Client: The target is the N-terminal domain of the thiol:disulfide interchange protein DsbD from Deinococcus, and the binder is an 83-residue minibinder. What is this protein, and where does the binder sit?
Target sequence: MMSPALFSVLALLGTPTPAPVTLGAQAGQTATLRMDLALRDTLLSREAPNLLTLQTPWGQVQTRPSGTAHRDPAYAGYFGQVRPMTLKVKVPAQVRAGRYAAQLTADLFVCDTADKLCTRRTLKLPVQLQVGKVARPGTLTLKDEHLRPARLRRGLTGN
Starting binder sequence: DEEIMRAIENGEDEELVKKVDSMVDEVKEKDANLGIYEVEYKGKKYSLRVYKFSSIDEDEEAKKEKWFIMYGNYVLEVKEIKQ

Co-folded model of the target and the binder:
Amino acid sequence: MMSPALFSVLALLGTPTPAPVTLGAQAGQTATLRMDLALRDTLLSREAPNLLTLQTPWGQVQTRPSGTAHRDPAYAGYFGQVRPMTLKVKVPAQVRAGRYAAQLTADLFVCDTADKLCTRRTLKLPVQLQVGKVARPGTLTLKDEHLRPARLRRGLTGN
Amino acid sequence: DEEIMRAIENGEDEELVKKVDSMVDEVKEKDANLGIYEVEYKGKKYSLRVYKFSSIDEDEEAKKEKWFIMYGNYVLEVKEIKQ
């Protein structure tokens, strides 16, 4: 078996992270995050309690994935197409211009049909909110590599 | 719980896999939302829950990164039964 340190490093390298996202807004205006799920090899459950939360210093907003059912009846409980999502947060009028930390939390129930494995995937992604700029929506796309369940296995080199 | 899930996932125990397949088939045949079964594996007892995602427990104490085995529109959840 590989040493614990080597195993931990390889596990970290095998978990891709989406690029950081920045939103721009002026005080008193709405900051907007547009989200898309571009899933080709994984399926998102239509019936599980999926939840996307954008947490800012001034409050949070939540949304849930929606879309069309998978065309194959054997997978009708999963999305075939997920509609793009929008999360909007009002920046209070008295907030000073500057950069503020926000966080997107994605709680998603995803399955890999090749491995027949599902997980409740929780991603916590940093979002920067720039106050004092003309409104500029942020865009975030989550792909298979961000959500795919890891196989239950004995080790990276243990066959 | 990981060991029994690997055995089911990888097909390492043919008797266990056949039993699990029949449990899933029973739930599907009855069009049930939930089937609860008990099995023994390597000297431990396990509760096997076969259900649709719509029946997932949303308890705040539920674990993040929870694992399920996929059977079409159904999923299998395994919990050790402790004395």
């Amino acid at each position: 078996m590989m040493s614990p340190a080597l195993f931990s490093v390889l596990a970290l390298l095998g978990t891709p992270t989406p690029a950081p996202v920045t939103l721009g807004a002026q005080a008193g205006q709405t900051a907007t995050l547009r989200m898309d799920l571009a899933l080709r090899d994984t399926l998102l459950s239509r019936e599980a309690p999926n939840l996307l939360t954008l947490q800012t210093p001034w409050g949070q907003v939540q949304t849930r994935p929606s879309g069309t059912a998978h065309r194959d009846p054997a997978y009708a409980g999963y999305f075939g197409q997920v509609r793009p999502m929008t999360l909007k947060v009002k920046v209070p009028a008295q907030v000073r211009a500057g950069r503020y930390a926000a966080q997107l939390t994605a709680d998603l129930f995803v399955c890999d049909t090749a491995d027949k494995l599902c997980t409740r995937r929780t991603l916590k992604l940093p979002v920067q909110l720039q106050v004092g700029k003309v409104a500029r929506p942020g865009t975030l796309t989550l792909k298979d590599e961000h959500l795919r369940p890891a196989r239950l296995r004995r080790g990276l080199t243990g066959n | 719980d990981e060991e029994i899930m690997r055995a089911i996932e990888n097909g390492e125990d043919e008797e266990l896999v056949k039993k699990v397949d029949s449990m899933v088939d029973e739930v599907k045949e009855k069009d049930a939302n939930l089937g609860i079964y008990e099995v023994e594996y390597k000297g431990k007892k396990y509760s096997l829950r076969v259900y649709k995602f719509s029946s997932i427990d949303e308890d705040e104490e539920a674990k993040k990164e929870k694992w399920f085995i996929m059977y079409g529109n159904y999923v299998l959840e395994v919990k050790e039964i402790k004395q």

Consultant: DsbD proteins relay reducing power across the bacterial inner membrane. The site combines the target's strands around F109-C111 and K116-R121 with its loops at S45-A48, P73-Y78 and R148-G155. It offers nonpolar and aromatic surface, two cysteines (C111 and C118), several positive charges and exposed loop backbone. The structures and the binding effects here are all computed, so experiments could disagree.

Client: Start with M70->L on the binder's third strand. What does M70 do there?

Consultant: M70 lies against the target's Y75, Y78, C111, T113, K116 and C118, and its backbone pairs with that of K116. The substitution is predicted to weaken binding greatly, so the incumbent stays. The model finds no reliable placement for L70, which leaves no new contacts to compare. Leucine is also nonpolar, so perhaps the length of methionine matters here as well as its greasiness.

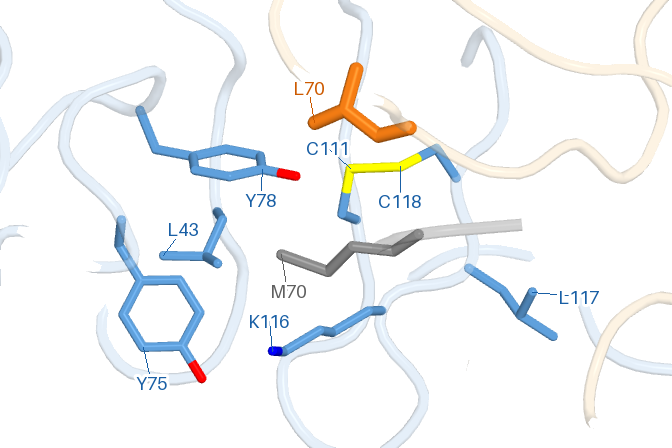
Close-up of M70->L, with the old side chain gray, the new one orange and the target's residues, including Y75, Y78, C111 and K116, blue. Here and below, any dashes link polar atoms that lie close in one sampled model; a bond that most other predictions lack is treated as absent in the text.

Client: Next, F53->I and F68->L together. One is in a loop, the other on strand 3.

Consultant: F53 covers the target's S45, E47, A48, Y78, F109, C111 and C118. F68 rests on the target's C118 and pairs with it backbone to backbone. The double substitution ranks far worse, and the incumbent is kept. Neither new residue has a dependable modelled position. Both changes replace an aromatic ring with a smaller side chain, which may cost contact area, but the pair doesn't show which one matters.

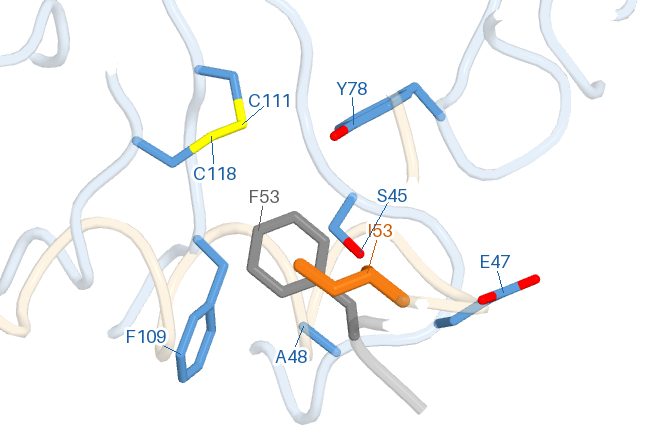
Close-up of F53->I, the variant laid onto the earlier design's pose, near the target's S45, Y78, F109 and C118.

Client: What if position 68 stays aromatic, with F68->W alone?

Consultant: The starting point is the same: F68 on the target's C118, with backbone pairing. This design, too, shows a large predicted loss and is set aside. The model can't place the complex with confidence. Tryptophan keeps the aromatic character but is bulkier, so size may be the problem.

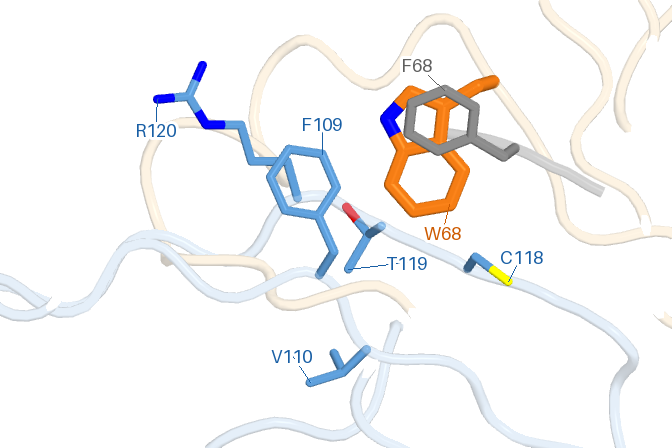
Close-up of F68->W, the variant laid onto the earlier design's pose, near the target's F109, C118 and T119.

Client: Then D25->K on helix 2 with F53->M in the loop. D25 touches nothing on the target, while F53 has the broad contact you describe.

Consultant: This design is predicted to bind more tightly, and both substitutions carry forward into the new incumbent. K25 still has no steady contact. M53 touches only the target's G77 and Y78, fewer residues than F53 did. Elsewhere, the binder's V75 picks up the target's F109, and M70 lets go of T113. The contacts don't explain the gain, and the two substitutions can't be separated.

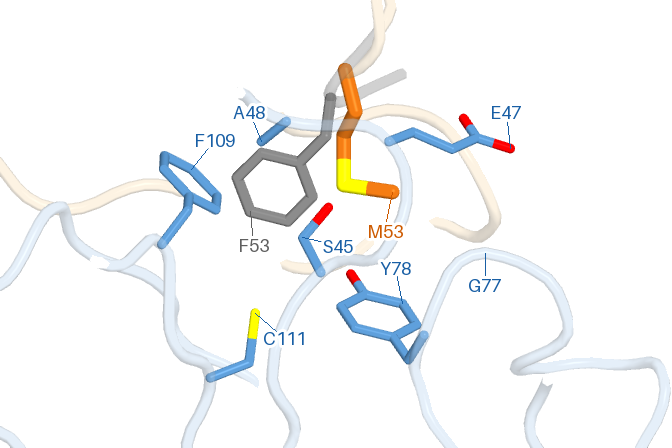
Close-up of F53->M near the target's E47, G77, Y78 and F109.

Client: I69->V on strand 3 looks tiny. Does I69 touch much?

Consultant: Very little: it only grazes the target's K116 and L117. Even so, the substitution is predicted to destabilize the complex severely, and the incumbent holds. No trustworthy pose emerges. Valine is slightly smaller and just as nonpolar, and such light contacts don't explain so large an effect.

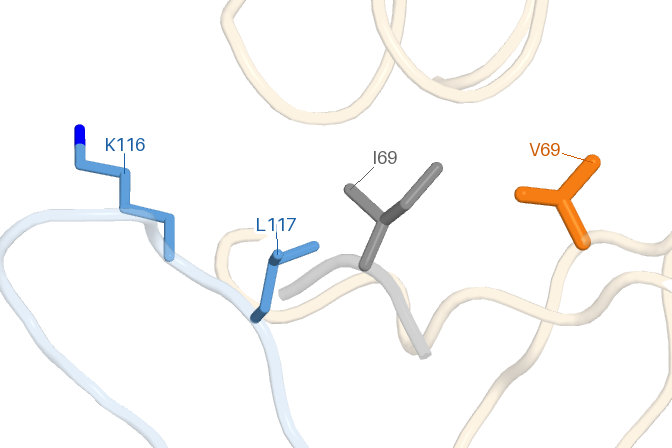
Close-up of I69->V, the variant laid onto the earlier design's pose, near the target's K116 and L117.

Client: Now S54->N in the loop with M70->E on the strand. S54 brushes the target's E47, and M70 still sits among Y75, Y78, C111, K116 and C118.

Consultant: Predicted affinity decreases sharply, and neither substitution is kept. The modelled complex is again too uncertain to read contacts from. Glutamate could in principle attract the target's K116, but it also puts a charge among largely nonpolar neighbors, a likely cost. S54->N came along, so the blame can't be assigned for certain.

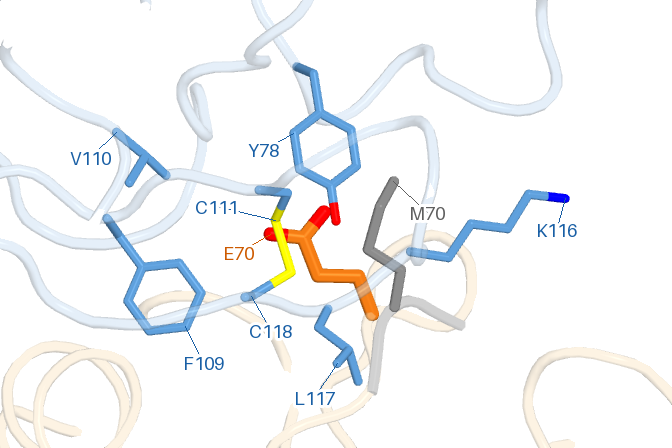
Close-up of M70->E, the variant laid onto the earlier design's pose, near the target's Y78, C111, K116 and C118.

Client: On helix 1, E9->I. E9 lies against the target's K116, so this removes a negative charge beside a positive one.

Consultant: It ranks better, and E9->I joins the incumbent. I9 keeps the same neighbor, K116, so the contact list alone doesn't account for the gain. One inference is that a nonpolar side chain suits the long carbon chain of that lysine.

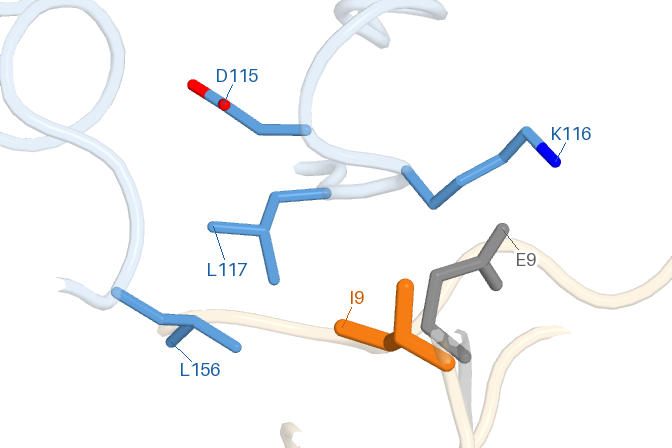
Close-up of E9->I near the target's D115, K116, L117 and L156.

Client: Try E2->Q on helix 1 with I69->V again. E2 just reaches the target's L156, and I69 just reaches K116.

Consultant: Predicted affinity is essentially unchanged, so the incumbent remains. Q2 now rests on the target's G155 and L156, and V69 lightly touches K116 and L117. Valine at 69 is tolerated in this company, unlike in the earlier design. The contacts don't say why.

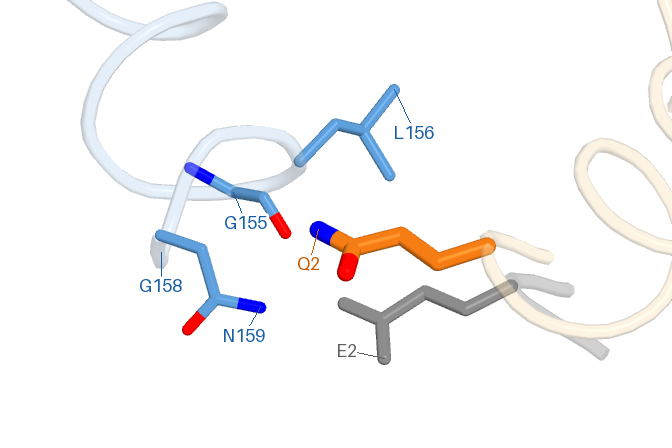
Close-up of E2->Q near the target's G155, L156, G158 and N159.

Client: N73->K and V75->Y come next. What do those two residues hold?

Consultant: The side chain of N73 hydrogen-bonds to the backbone of the target's G77 and also touches E47. V75, on strand 4, sits on the target's F109 and C118. The pair brings a large predicted loss, and the incumbent stands. K73 has no steady contact, while Y75 keeps both of V75's, and the binder's S54 loses E47. Losing the asparagine's hydrogen bond is a plausible cause, though V75->Y may contribute.

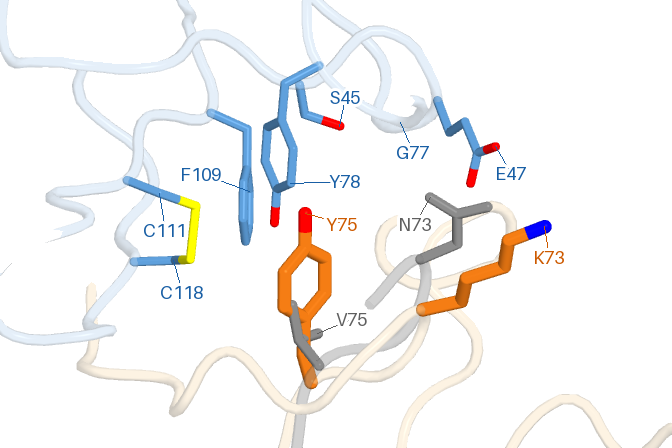
Close-up of V75->Y and N73->K near the target's E47, G77, F109 and C118.

Client: In the loop, M53->H with S54->W. M53 touches the target's E47 and Y78, and S54 touches E47.

Consultant: This design is predicted to bind more weakly and isn't adopted. Yet W54 spreads over the target's S45, A48, F109, C111 and C118, and N73 gains hydrogen bonds to the backbone of P73 and A74. H53 keeps only E47. The binder also gives up contacts from D57 to P49, W67 to R151 and V75 to F109. The added contacts evidently don't pay for the change as a whole, and the contacts don't settle why.

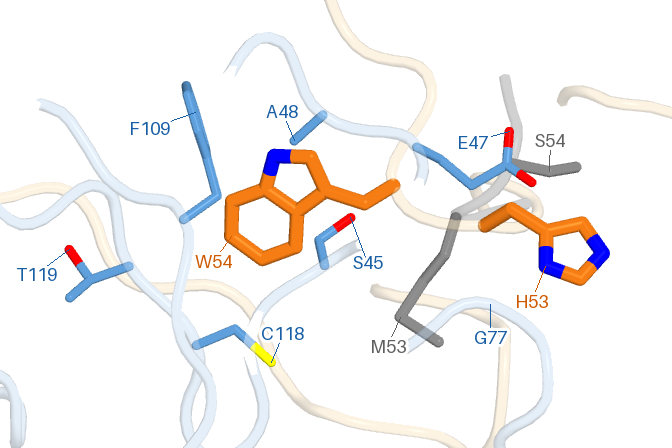
Close-up of S54->W and M53->H, the old binder laid onto the new pose, near the target's S45, E47, F109 and C118.

Client: K66->F and F68->K swap characters. K66 gives a backbone hydrogen bond to the target's T119, and F68 sits on F109 and C118.

Consultant: The swap ranks far worse, leaving the incumbent in place. F66 has no steady contact. K68 keeps its pairing and contact with the target's C118 but loses F109. The pose shifts, and the binder's D57 loses its salt bridge with the target's R120, as V75 loses F109. A charged side chain probably suits this nonpolar patch less than phenylalanine, though K66->F may share the blame.

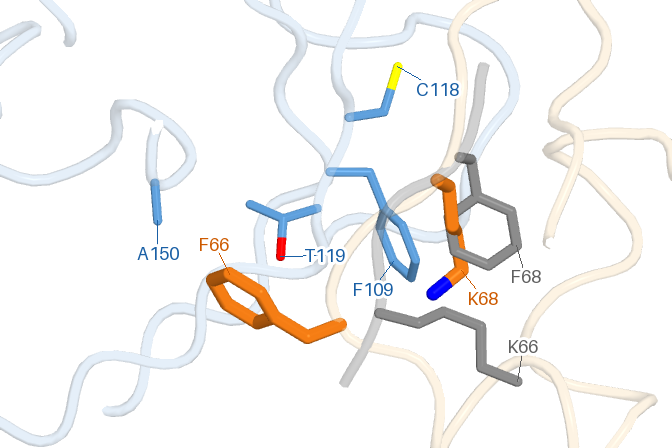
Close-up of F68->K and K66->F near the target's F109, C118, T119 and A150.

Client: What about I9->V with M53->F, which restores the original residue at 53? I9 touches the target's K116, and M53 touches E47 and Y78.

Consultant: The design ranks worse, so I9 and M53 stay. V9 still meets K116, and F53 regains its whole original set: S45, E47, A48, Y78, F109, C111 and C118. The binder's I56 adds P49, while V75 drops F109. Broader contact at 53 again fails to bring a better ranking, and the contacts don't explain why.

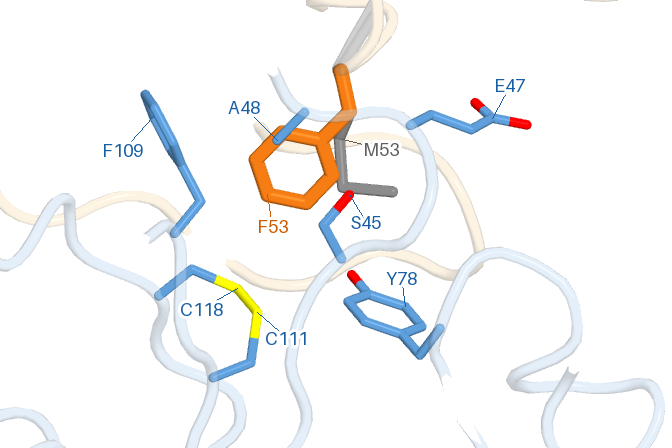
Close-up of M53->F near the target's S45, E47, Y78 and F109.

Client: Two more loop positions: I56->W and W67->R. I56 touches the target's F109, and W67 covers L117, R151 and L152.

Consultant: Together they are predicted to stabilize the complex, and both enter the incumbent. W56 reaches the target's F109, C118 and T119. The side chain of R67 hydrogen-bonds to the backbone of A150 and R151. The pose shifts, so the binder's E2 and M5 now meet L152, and E2 also hydrogen-bonds to the backbone of R153. In exchange, S54 loses E47, D57 loses its R120 salt bridge and F68 loses F109. A larger aromatic at 56 and a polar, hydrogen-bonding side chain at 67 both look suitable, but their shares are unknown.

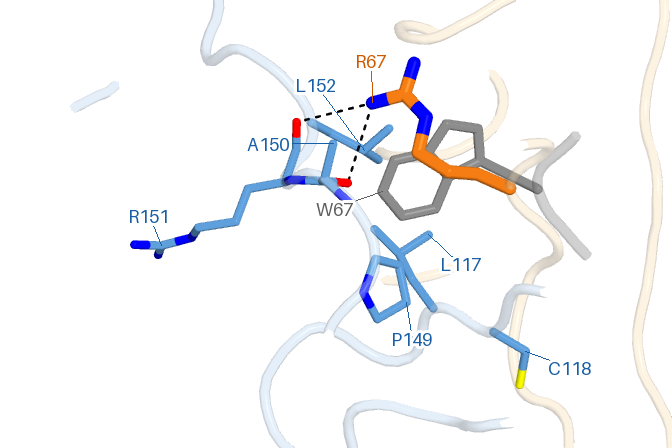
Close-up of W67->R near the target's L117, P149, A150 and R151.

Client: S54->G with E65->L, then. S54 barely meets the target's E47, whereas E65 forms a salt bridge with R121.

Consultant: Predicted affinity decreases, and the incumbent is unchanged. L65 has no steady contact, and G54 only skims E47 and A48. The binder's R67 gains L117, but W56 loses C118 and T119. Losing the opposite-charge pairing with R121 is a reasonable explanation, with S54->G as a possible contributor.

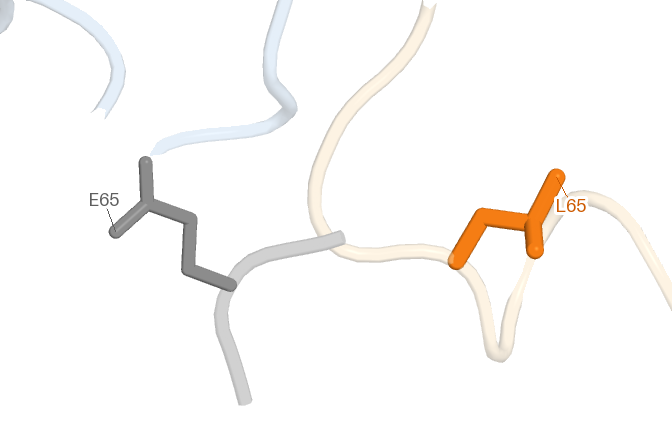
Close-up of E65->L, the old binder laid onto the new pose, with no target residue close enough to be drawn.

Client: And R6->L with R67->Y? Both arginines hydrogen-bond to target backbone: R6 to R153, R67 to A150 and R151.

Consultant: The pair gives a predicted loss and isn't carried forward. L6 keeps R6's contact with the target's L152 but not the hydrogen bond. Y67 touches T119, P149 and A150, also without one. The binder's W56 gains S45 and C111, and N73 gains a hydrogen bond to A76, while E2 loses its bond to R153. The missing hydrogen bonds probably outweigh the added contact.

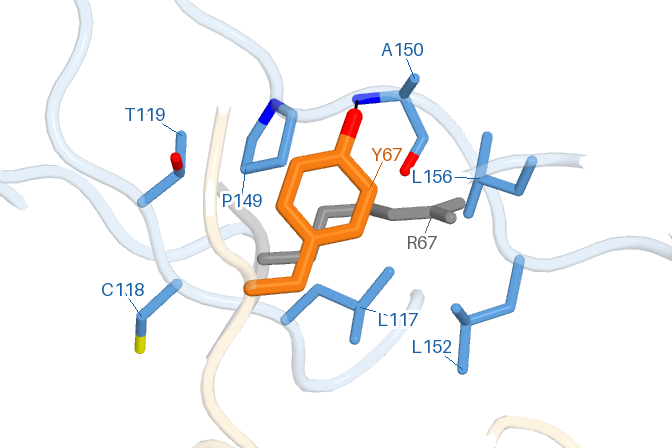
Close-up of R67->Y near the target's T119, P149, A150 and L152.

Client: Which design is the overall best, then?

Consultant: It is the incumbent carrying D25->K, F53->M, E9->I, I56->W and W67->R, and it ranks far better than the starting design.
Final binder sequence: DEEIMRAIINGEDEELVKKVDSMVKEVKEKDANLGIYEVEYKGKKYSLRVYKMSSWDEDEEAKKEKRFIMYGNYVLEVKEIKQ

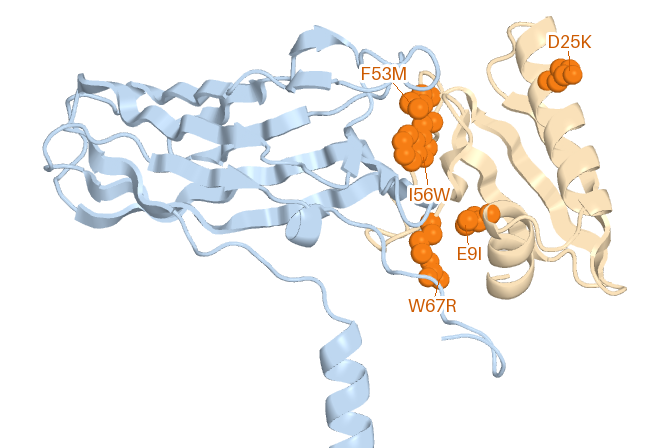
The whole final complex, with the target pale blue, the binder pale orange and the side chains that differ from the start shown as orange spheres.

Client: What does this target want from a binder?

Consultant: The predictions favor a nonpolar center on strand 3. M70 serves the pocket around the target's Y75, Y78, C111 and K116, where leucine alone fails and glutamate fails in a pair. F68 serves C118: tryptophan alone fails, as do leucine and lysine in pairs. Around that center, tryptophan at 56 and isoleucine at 9 look favorable, the former only as part of a pair.

The edges call for polar partners. The predictions favor keeping E65 opposite the target's R121, N73 at the backbone of G77, and R6 and R67 at the backbone of R148-G155. The evidence for each comes from paired substitutions, so it is suggestive.

Position 53 favors methionine over phenylalanine, though only in pairs, and despite fewer contacts. I69 is best left alone, since valine is costly in one design and neutral in another. S54 has no successful replacement, but none is tested alone. Above all, avoid judging a substitution by how much surface it touches: here, broader contact often comes with a worse ranking.